User: One aspartate stands out on this target's binding face because arginines sit close by, so a binder there meets both charges within a small area. The target is a TetR family transcriptional regulator C-terminal domain-containing protein from Streptomyces.
Target sequence: MRGCPFLDAAAEYPDPDSAVHSCARDRKLLMLRLVTDLVTELGCREPAALAEQLVTLADGAAARARVLDDPEYGRHARAAAEILLDHARTGTG
The binder is a nanobody, and this is the starting design.
Starting sequence: DVQLQASGGGSVQAGGSLRLSCVASQNLDDFLAFGWYRQVPGSQRERVALIAGRYTVYAGSVEGRFTISRDNAKNSIYLQMNNLKPEDSAVYYCRAAGVNEYWGQGTQVTVSS

Backbone model:
């Protein structure tokens, strides 16, 4: 595994100068960039705002899946994401 | 961690059809979108098709001829390629994307006139 292993650890290391926090921060910004580019490719309006909403849903689903021991909890975030995508799509509805 | 295995490429005469497959090692519901991209040597990889939920986007050059689809039960993404043209010749890569992105190893499509 070559990624940052501490993606969920930033809340336990709140010092913004710590290596753990900085690594987690960089990973979150990468996630945001990837989702922004993706929704732009899909033709969604306001892609920056949509991407922020989508990564927030993803992070929330990951946290709940871990705490509730439900690895399929992401299905709820995906359902919400589909609603957001329907709203954000450009073109005739 | 996530593996994407692309297959289904080959050689075909112009006007022919091919179906590309991409099998993921995880449930497709873990991702926001899937896509097929293609690349010829010396060029940038270009988007051919994307699917996210019920929405699809196609490059103009393939619209009406190619269809992207998914089958969650088989963890698979497909690209049905009809009425193939020599300019469709390329290595085709599948992509699974969301907060992370993953790429397949590629499958060669060669269309002879």
How does it meet that aspartate, and what else does it hold?

Reply: The aspartate is target D86, with target R89 and R78 nearby. Every structure and every affinity discussed here comes from computation, not from the bench. In the starting model, binder R54 forms a salt bridge with D86, while binder Y55 hydrogen-bonds to it and packs against R89. Binder D29 pairs with target R78. Between these charges lies a greasy strip: binder L32, A33 and A97 rest on target L38, binder L50, A52 and V57 on target L42, and binder V99 on target M31. Numbering runs sequentially along each chain, not by an antibody scheme. This start is the first reference.

User: Begin with CDR2. What happens with L50->M, which swaps one hydrophobic side chain for a longer, more flexible one?

Reply: Predicted affinity hardly moves, so the reference stays as it is. L50 packs on target E41 and L42, and M50 packs on the same two residues. Methionine is also hydrophobic, which probably explains why the exchange is neutral. Elsewhere, binder R47 gains a hydrogen bond to the backbone of E41, without a visible benefit overall.

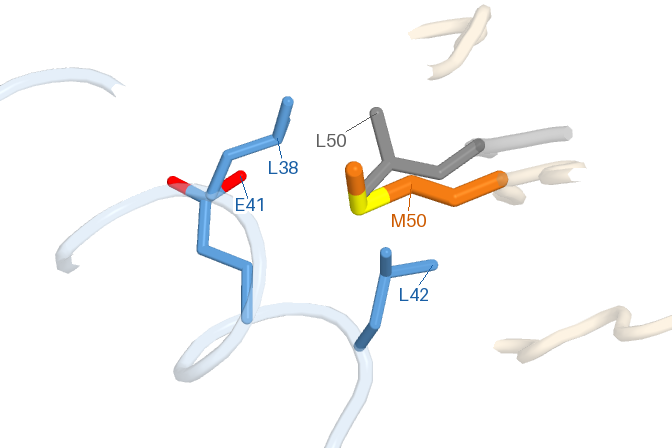
L50->M beside target L38, E41 and L42, with the old side chain in gray, the new one in orange and the target in blue. These views use one predicted model apiece and draw its polar contacts as dashes; some don't hold up in repeat predictions, and the text doesn't count them.

User: Target E41 is acidic. Does L50->R, with its positive charge, do something different?

Reply: It does: predicted affinity decreases sharply, and the reference is kept. L50 had packed on target E41 and L42, but with R50 the model finds no placement it can trust, so there are no new contacts to read. A likely reason is that a long charged side chain fits poorly beside the leucines here, even with an acid close by.

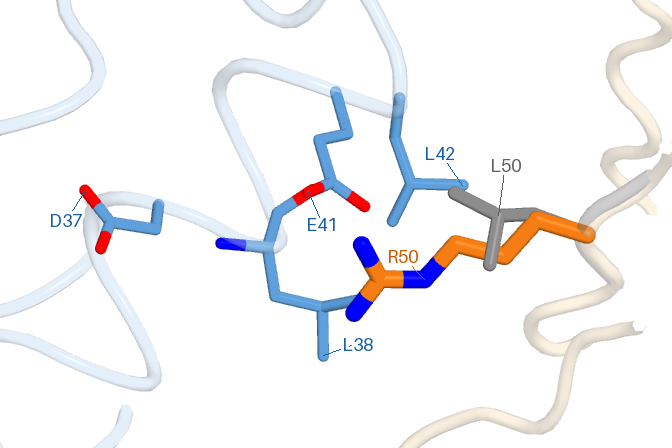
L50->R laid onto the pose of the earlier design, near target D37, L38, E41 and L42.

User: Next, Y55->W, also in CDR2. Both side chains are aromatic, but tryptophan is larger. How does that design fare?

Reply: Predicted affinity increases, and Y55->W enters the reference. Y55 hydrogen-bonds to target D86 and packs on D86 and R89. W55 keeps all of that and reaches target T90 as well. The broader ring probably covers more of the surface while still satisfying the aspartate. The backbone of binder F31 also gains a hydrogen bond to target R78.

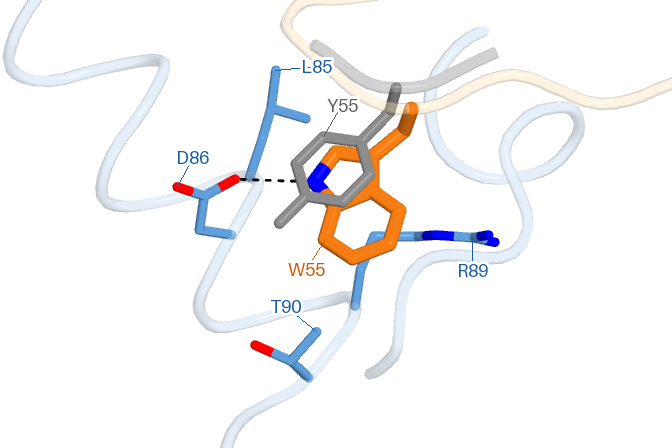
Y55->W beside target L85, D86, R89 and T90.

User: Over to CDR3. V99->S replaces a branched hydrophobic side chain with a small polar one. What is the result?

Reply: A sharp decrease in predicted affinity, so V99 remains. Both V99 and S99 pack on target M31, so the listed contact survives on paper. Serine offers less hydrophobic surface to that methionine, which may be why the design suffers. Binder W55 also loses its contact with target T90, though the contacts alone do not account for so large a drop.

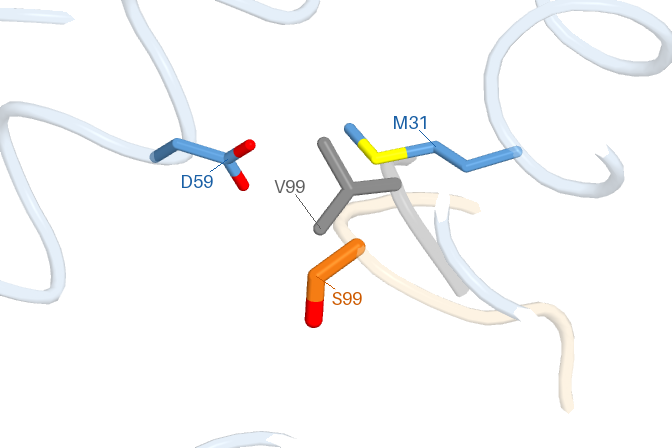
V99->S near target M31 and D59, with the old binder laid onto the new pose.

User: What about two mutations together, L28->I + L50->P? One is in CDR1 and conservative, the other puts a rigid proline in CDR2.

Reply: Predicted affinity decreases sharply again, and neither mutation is kept. L28 had only a marginal approach to target R78, whereas L50 packed on target E41 and L42. With both changed, the model gives no dependable placement for either residue. Proline's rigidity may disturb the loop, but the pair was not separated, so the blame cannot be assigned.

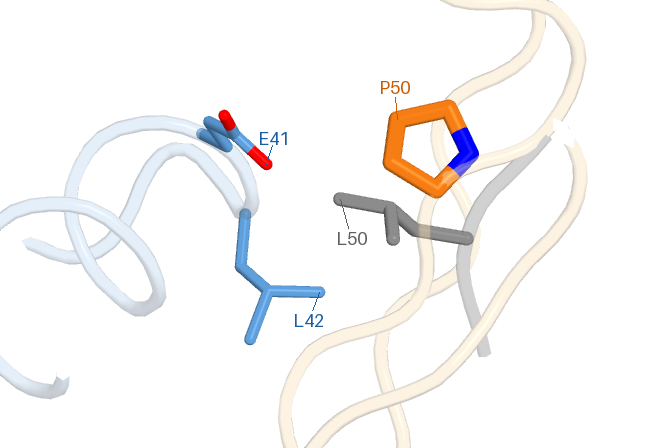
L50->P laid onto the pose of the earlier design, near target E41 and L42.

User: Another pair, A33->F + G98->F, adds a phenylalanine to CDR1 and another to CDR3. Is there room for both?

Reply: There seems to be: predicted affinity increases, and both mutations join the reference. A33 packed on target L38, and F33 covers L38 and V39. G98 had only grazed target L34, V35 and L38, while F98 settles on A58, A77 and R78. Large aromatic rings probably bury more of this hydrophobic surface than alanine and glycine can. Binder L32 also gains contacts with target L54 and A81, while binder A97 lets go of L38. How much each phenylalanine contributes is unknown, since they were changed together.

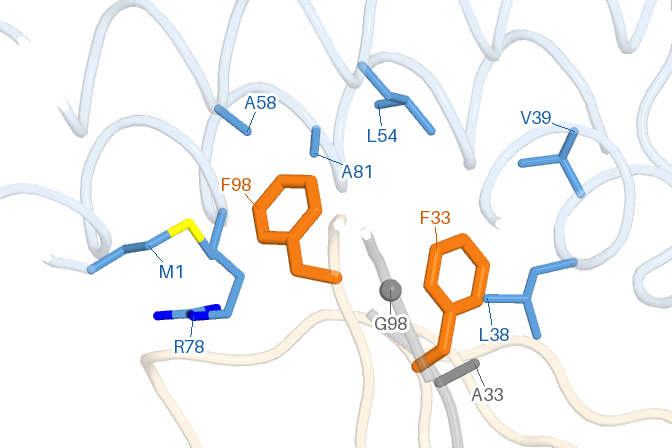
A33->F and G98->F among target M1, L38, V39, L54, A58, R78 and A81.

User: Back to position 55. Does W55->N, small and polar, change the picture?

Reply: Very little; predicted affinity stays about level, and W55 remains in the reference. W55 packs on target L42, D86, R89 and T90 and hydrogen-bonds to D86. N55 keeps the hydrogen bond and the contacts with L42 and R89, but no longer reaches T90. Retaining a polar partner for D86 may offset part of the lost surface. Binder R95 also regains a salt bridge with target E41, while a few hydrophobic contacts elsewhere disappear.

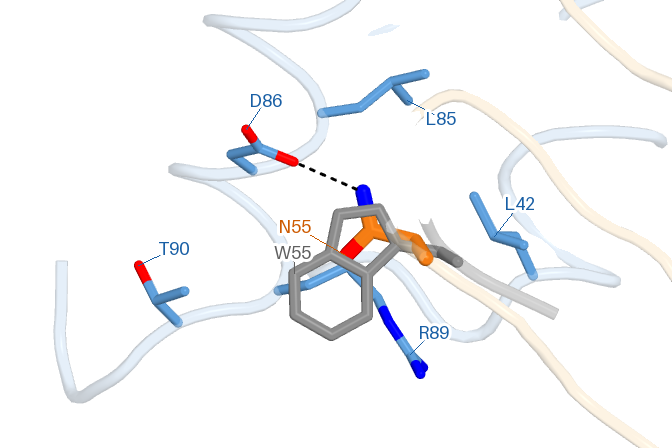
W55->N beside target L42, L85, D86, R89 and T90.

User: And W55->R + F98->V, which puts a positive charge in CDR2 and trims the aromatic ring in CDR3?

Reply: Predicted affinity decreases, and the reference is unchanged. R55 packs on target L42, C44 and R89, but it gives up the hydrogen bond to D86 and brings one positive charge close to another at R89. V98 loses F98's hold on target A58, A77 and R78 and only skims V35. Binder R54 also drops its salt bridge with D86. Charge repulsion and lost hydrophobic surface could both contribute, and this pair cannot tell them apart.

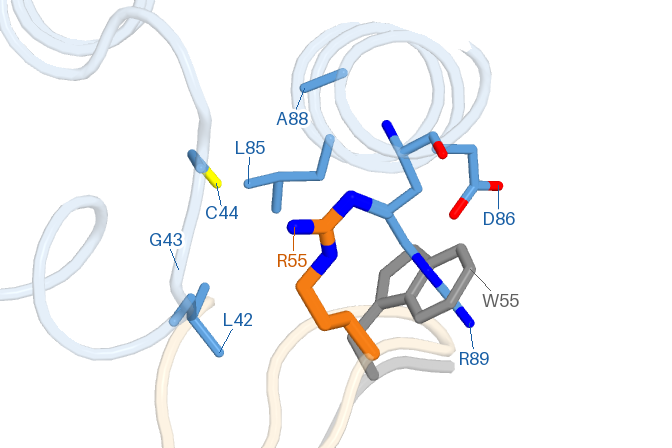
W55->R near target L42, G43, C44, L85, D86, A88 and R89.

User: In CDR1, D29->L removes a negative charge. Does the interface miss it?

Reply: Apparently not, as predicted affinity is essentially unchanged; D29 stays in the reference. D29 makes a salt bridge with target R78, packs on it, and hydrogen-bonds to it through its own backbone. L29 loses the salt bridge but keeps the backbone hydrogen bond, and it packs on both R75 and R78. The extra hydrophobic contact may make up for the missing charge pair.

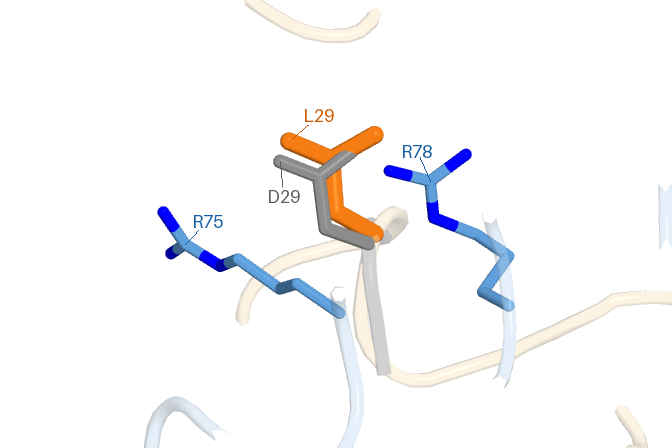
D29->L beside target R75 and R78.

User: Take A52->G + R54->H in CDR2. One loses a methyl group, the other swaps arginine for a shorter histidine. What then?

Reply: Predicted affinity comes out about equal, so neither is adopted. A52 packs on target L42, while G52 merely skims L42 and L85. R54's salt bridge with target D86 gives way to a hydrogen bond from H54, which also packs on E82. Histidine can still make a polar contact with the aspartate, perhaps enough to keep the pair level with the reference.

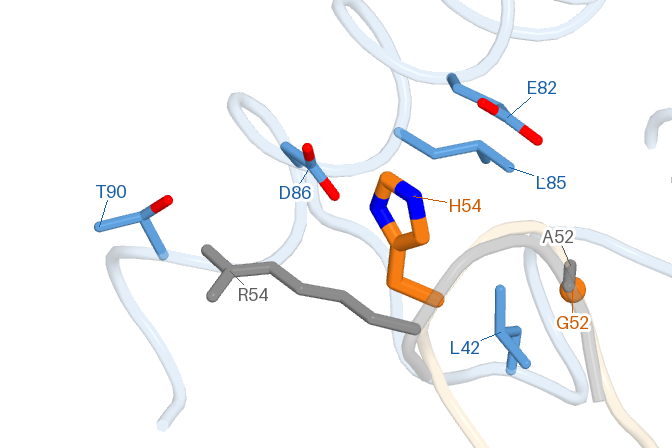
A52->G and R54->H near target L42, E82, L85, D86 and T90.

User: F31->H is next, an aromatic residue in CDR1 exchanged for a more polar one. Any effect?

Reply: No clear effect: predicted affinity holds steady, and F31 is retained. Both F31 and H31 come only marginally near target R78, so the position probably has little direct influence. Around it, binder D29 trades its salt bridge and packing with R78 for a contact with R75, and binder F98 picks up target M31. These shifts do not add up to a predicted gain.

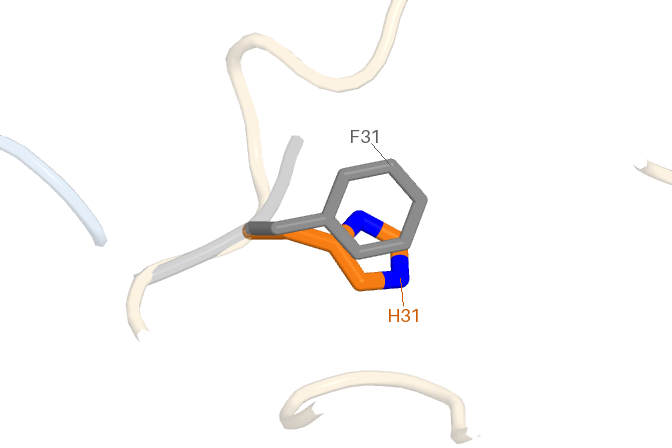
F31->H in CDR1, with no target residue close enough to be drawn.

User: Its neighbour is next: L32->N, hydrophobic to polar. Is that also neutral?

Reply: No, predicted affinity decreases, and L32 stays. L32 packs on target L54, A81 and L85. N32 turns instead to target R78, packing on it and hydrogen-bonding to its backbone. One new hydrogen bond probably does not repay the loss of that greasy contact. Binder F98 also loses target A77, and binder L50 loses L38.

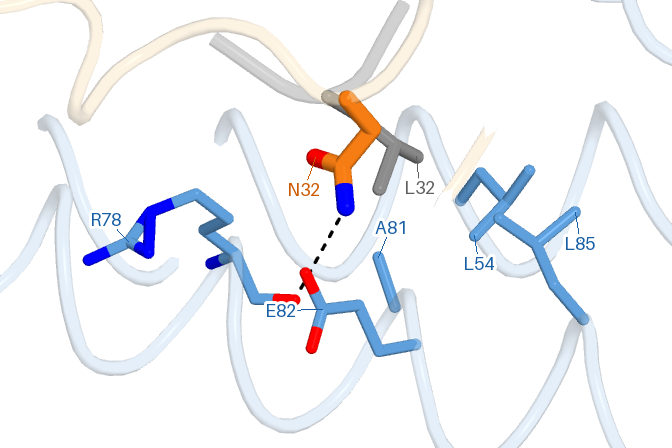
L32->N near target L54, R78, A81, E82 and L85.

User: Does arginine at 55 behave differently with another partner? This design is W55->R + V57->K, both in CDR2.

Reply: This time predicted affinity is about the same as the reference, which still stands. R55 packs on target L42 and A88 and hydrogen-bonds to the backbone of L85 and A88, replacing W55's contacts with D86, R89 and T90. K57 packs on target L42 just as V57 does, perhaps through the carbon chain of the lysine. The salt bridges from binder D29 to R78 and from binder R54 to D86 both vanish. So arginine at 55 is not always costly in the predictions, though here it brings no gain.

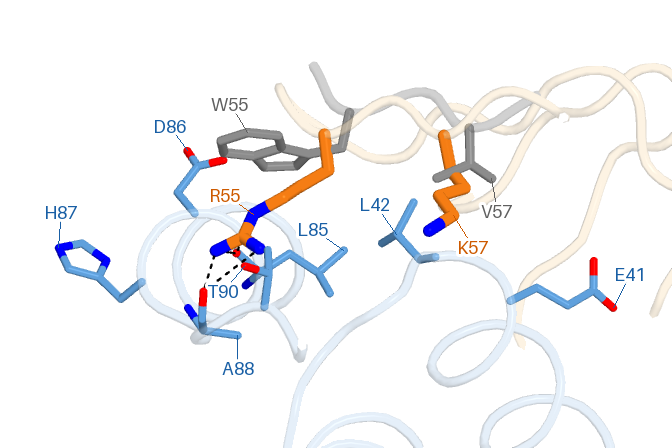
W55->R and V57->K among target E41, L42, L85, D86, H87, A88 and T90.

User: Now a subtle-looking pair in CDR1, D29->E + F33->Y. One side chain grows by a carbon, the other gains a hydroxyl. Does it matter?

Reply: It matters a great deal: predicted affinity decreases sharply, and both originals stay. E29 keeps the backbone hydrogen bond to target R78 but shifts the salt bridge to R75. Y33 holds on to target L38 and loses V39. Binder L50 also loses L38 and L42. The added hydroxyl may sit badly among hydrophobic residues, but the two mutations were not tested apart, and the contact changes look modest beside the size of the drop.

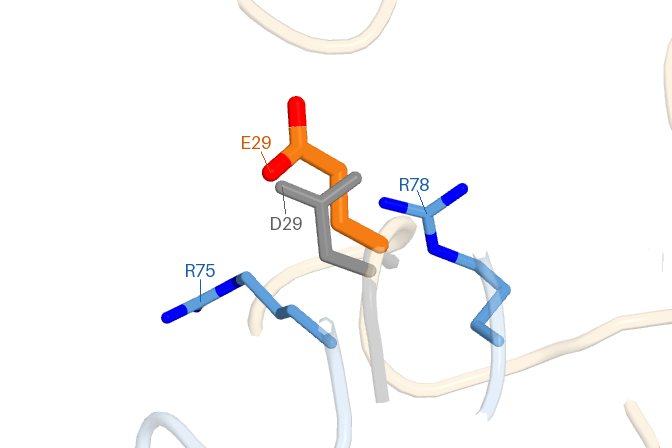
D29->E beside target R75 and R78.

User: Then F33->R, tested alone. Could a positive charge there make use of target E41?

Reply: It does reach E41, yet predicted affinity decreases sharply, and F33 remains. F33 packs on target L38 and V39; R33 packs on L38 and E41 and forms a salt bridge with E41. The whole binder also adopts a different pose, so this is not a simple local exchange. The new charge pair probably cannot compensate for losing an aromatic ring on a hydrophobic patch.

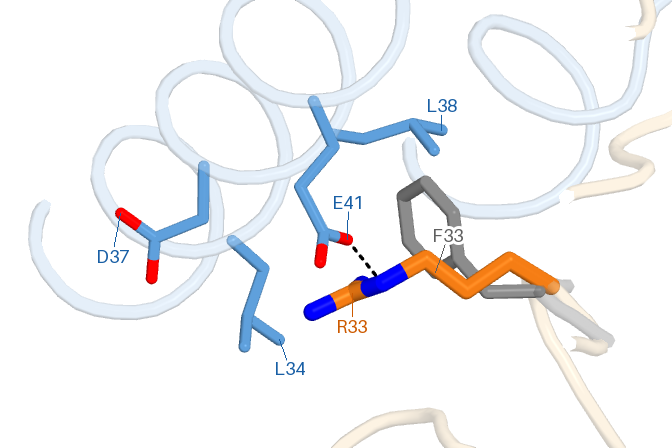
F33->R near target L34, D37, L38 and E41, with the old binder laid onto the new pose.

User: Try W55->I + N100->Y. CDR2 loses an aromatic ring and CDR3 gains one. Where does that land?

Reply: Level with the reference in predicted affinity, so nothing changes. I55 packs on target L42, L85 and R89 but has no hydrogen bond to D86. N100 hydrogen-bonds to target R27, while Y100 only comes near R27, M31 and L34. Isoleucine's hydrophobic contacts may partly replace those of tryptophan, though the pair hides each mutation's own effect.

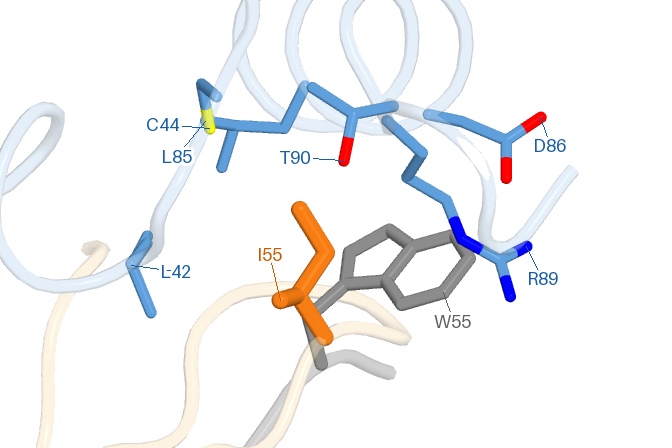
W55->I beside target L42, C44, L85, D86, R89 and T90.

User: And W55->Y + N100->D, which restores the original tyrosine and adds a negative charge in CDR3?

Reply: Predicted affinity again shows no real change, and the reference holds. Y55 keeps the hydrogen bond to target D86 and packs on L42, D86 and R89, without reaching T90. D100 turns the hydrogen bond with target R27 into a salt bridge, as suits opposite charges. That gain might balance a less favorable residue at 55, but the pair cannot show it. Binder D29 also loses its salt bridge with R78.

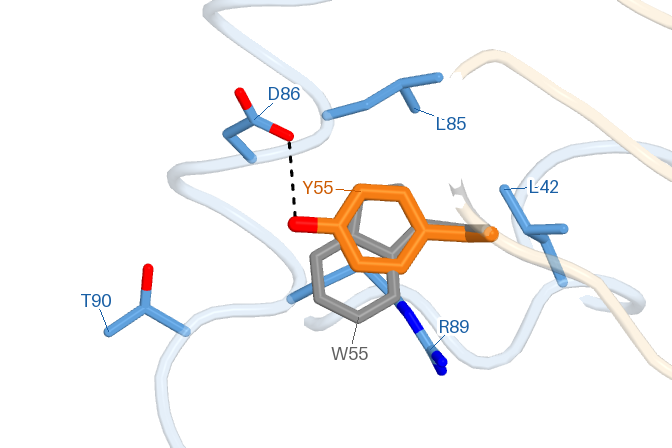
W55->Y near target L42, L85, D86, R89 and T90.

User: One more in CDR1: D30->S, a charged side chain replaced by a small neutral one. What does the model say?

Reply: Predicted affinity increases, and D30->S enters the reference. D30 had only loose approaches to target M1 and P71. S30 packs on target G74 and hydrogen-bonds to the backbone of R75. A small polar side chain probably suits this tight spot beside a glycine. Binder N27 also gains a hydrogen bond to target E72, and binder L32 touches R78 while giving up L54.

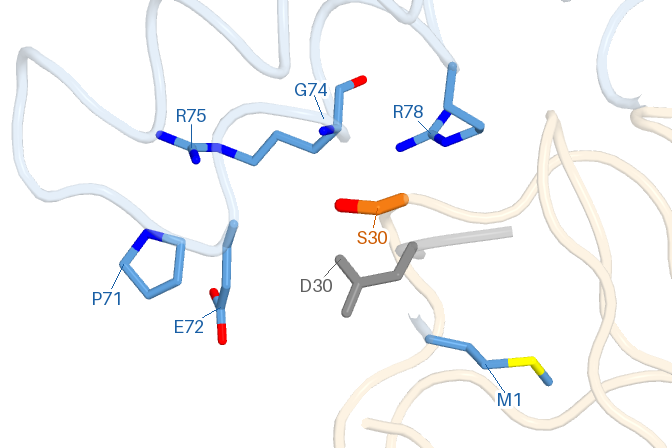
D30->S near target M1, P71, E72, G74, R75 and R78.

User: Which design is best overall, then?

Reply: The last reference, which combines Y55->W, A33->F + G98->F and D30->S. Its predicted affinity is far higher than that of the start, and its interface is modelled with confidence. Whether it binds in reality is unknown.
Final sequence: DVQLQASGGGSVQAGGSLRLSCVASQNLDSFLFFGWYRQVPGSQRERVALIAGRWTVYAGSVEGRFTISRDNAKNSIYLQMNNLKPEDSAVYYCRAAFVNEYWGQGTQVTVSS

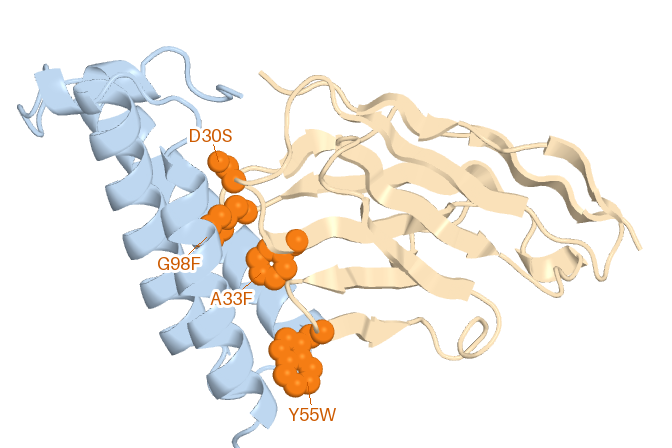
The whole final complex, with the target in pale blue, the binder in pale orange and the side chains that differ from the start as orange spheres.

User: What does this target want from a binder?

Reply: The predictions favor a hydrophobic core with polar contacts around it. At binder position 33, they favor phenylalanine over target L38 and V39; arginine there is strongly disfavored, and tyrosine did badly alongside D29->E. Phenylalanine at 98 looks useful among target A58, A77 and R78, though its gain came together with F33. Keep leucine at 32 and valine at 99, since the polar replacements tried there lower predicted affinity. Position 50 accepts leucine or methionine beside target L42, but not arginine, and proline failed in a pair.

At the edge, tryptophan at 55 both packs and hydrogen-bonds to target D86. It improved on tyrosine in the starting design, but later replacements were often neutral, so it is a preference rather than a requirement. Serine at 30 suits target G74 and the backbone of R75. Positions 29 and 31 look forgiving, as D29->L and F31->H changed little. R54 pairs with D86 and N100 with target R27, yet changes at both were tolerated within pairs.

Above all, avoid trading hydrophobic cover in the center for a single new polar contact: N32 gained a hydrogen bond and R33 a salt bridge, and both designs were predicted to bind less well.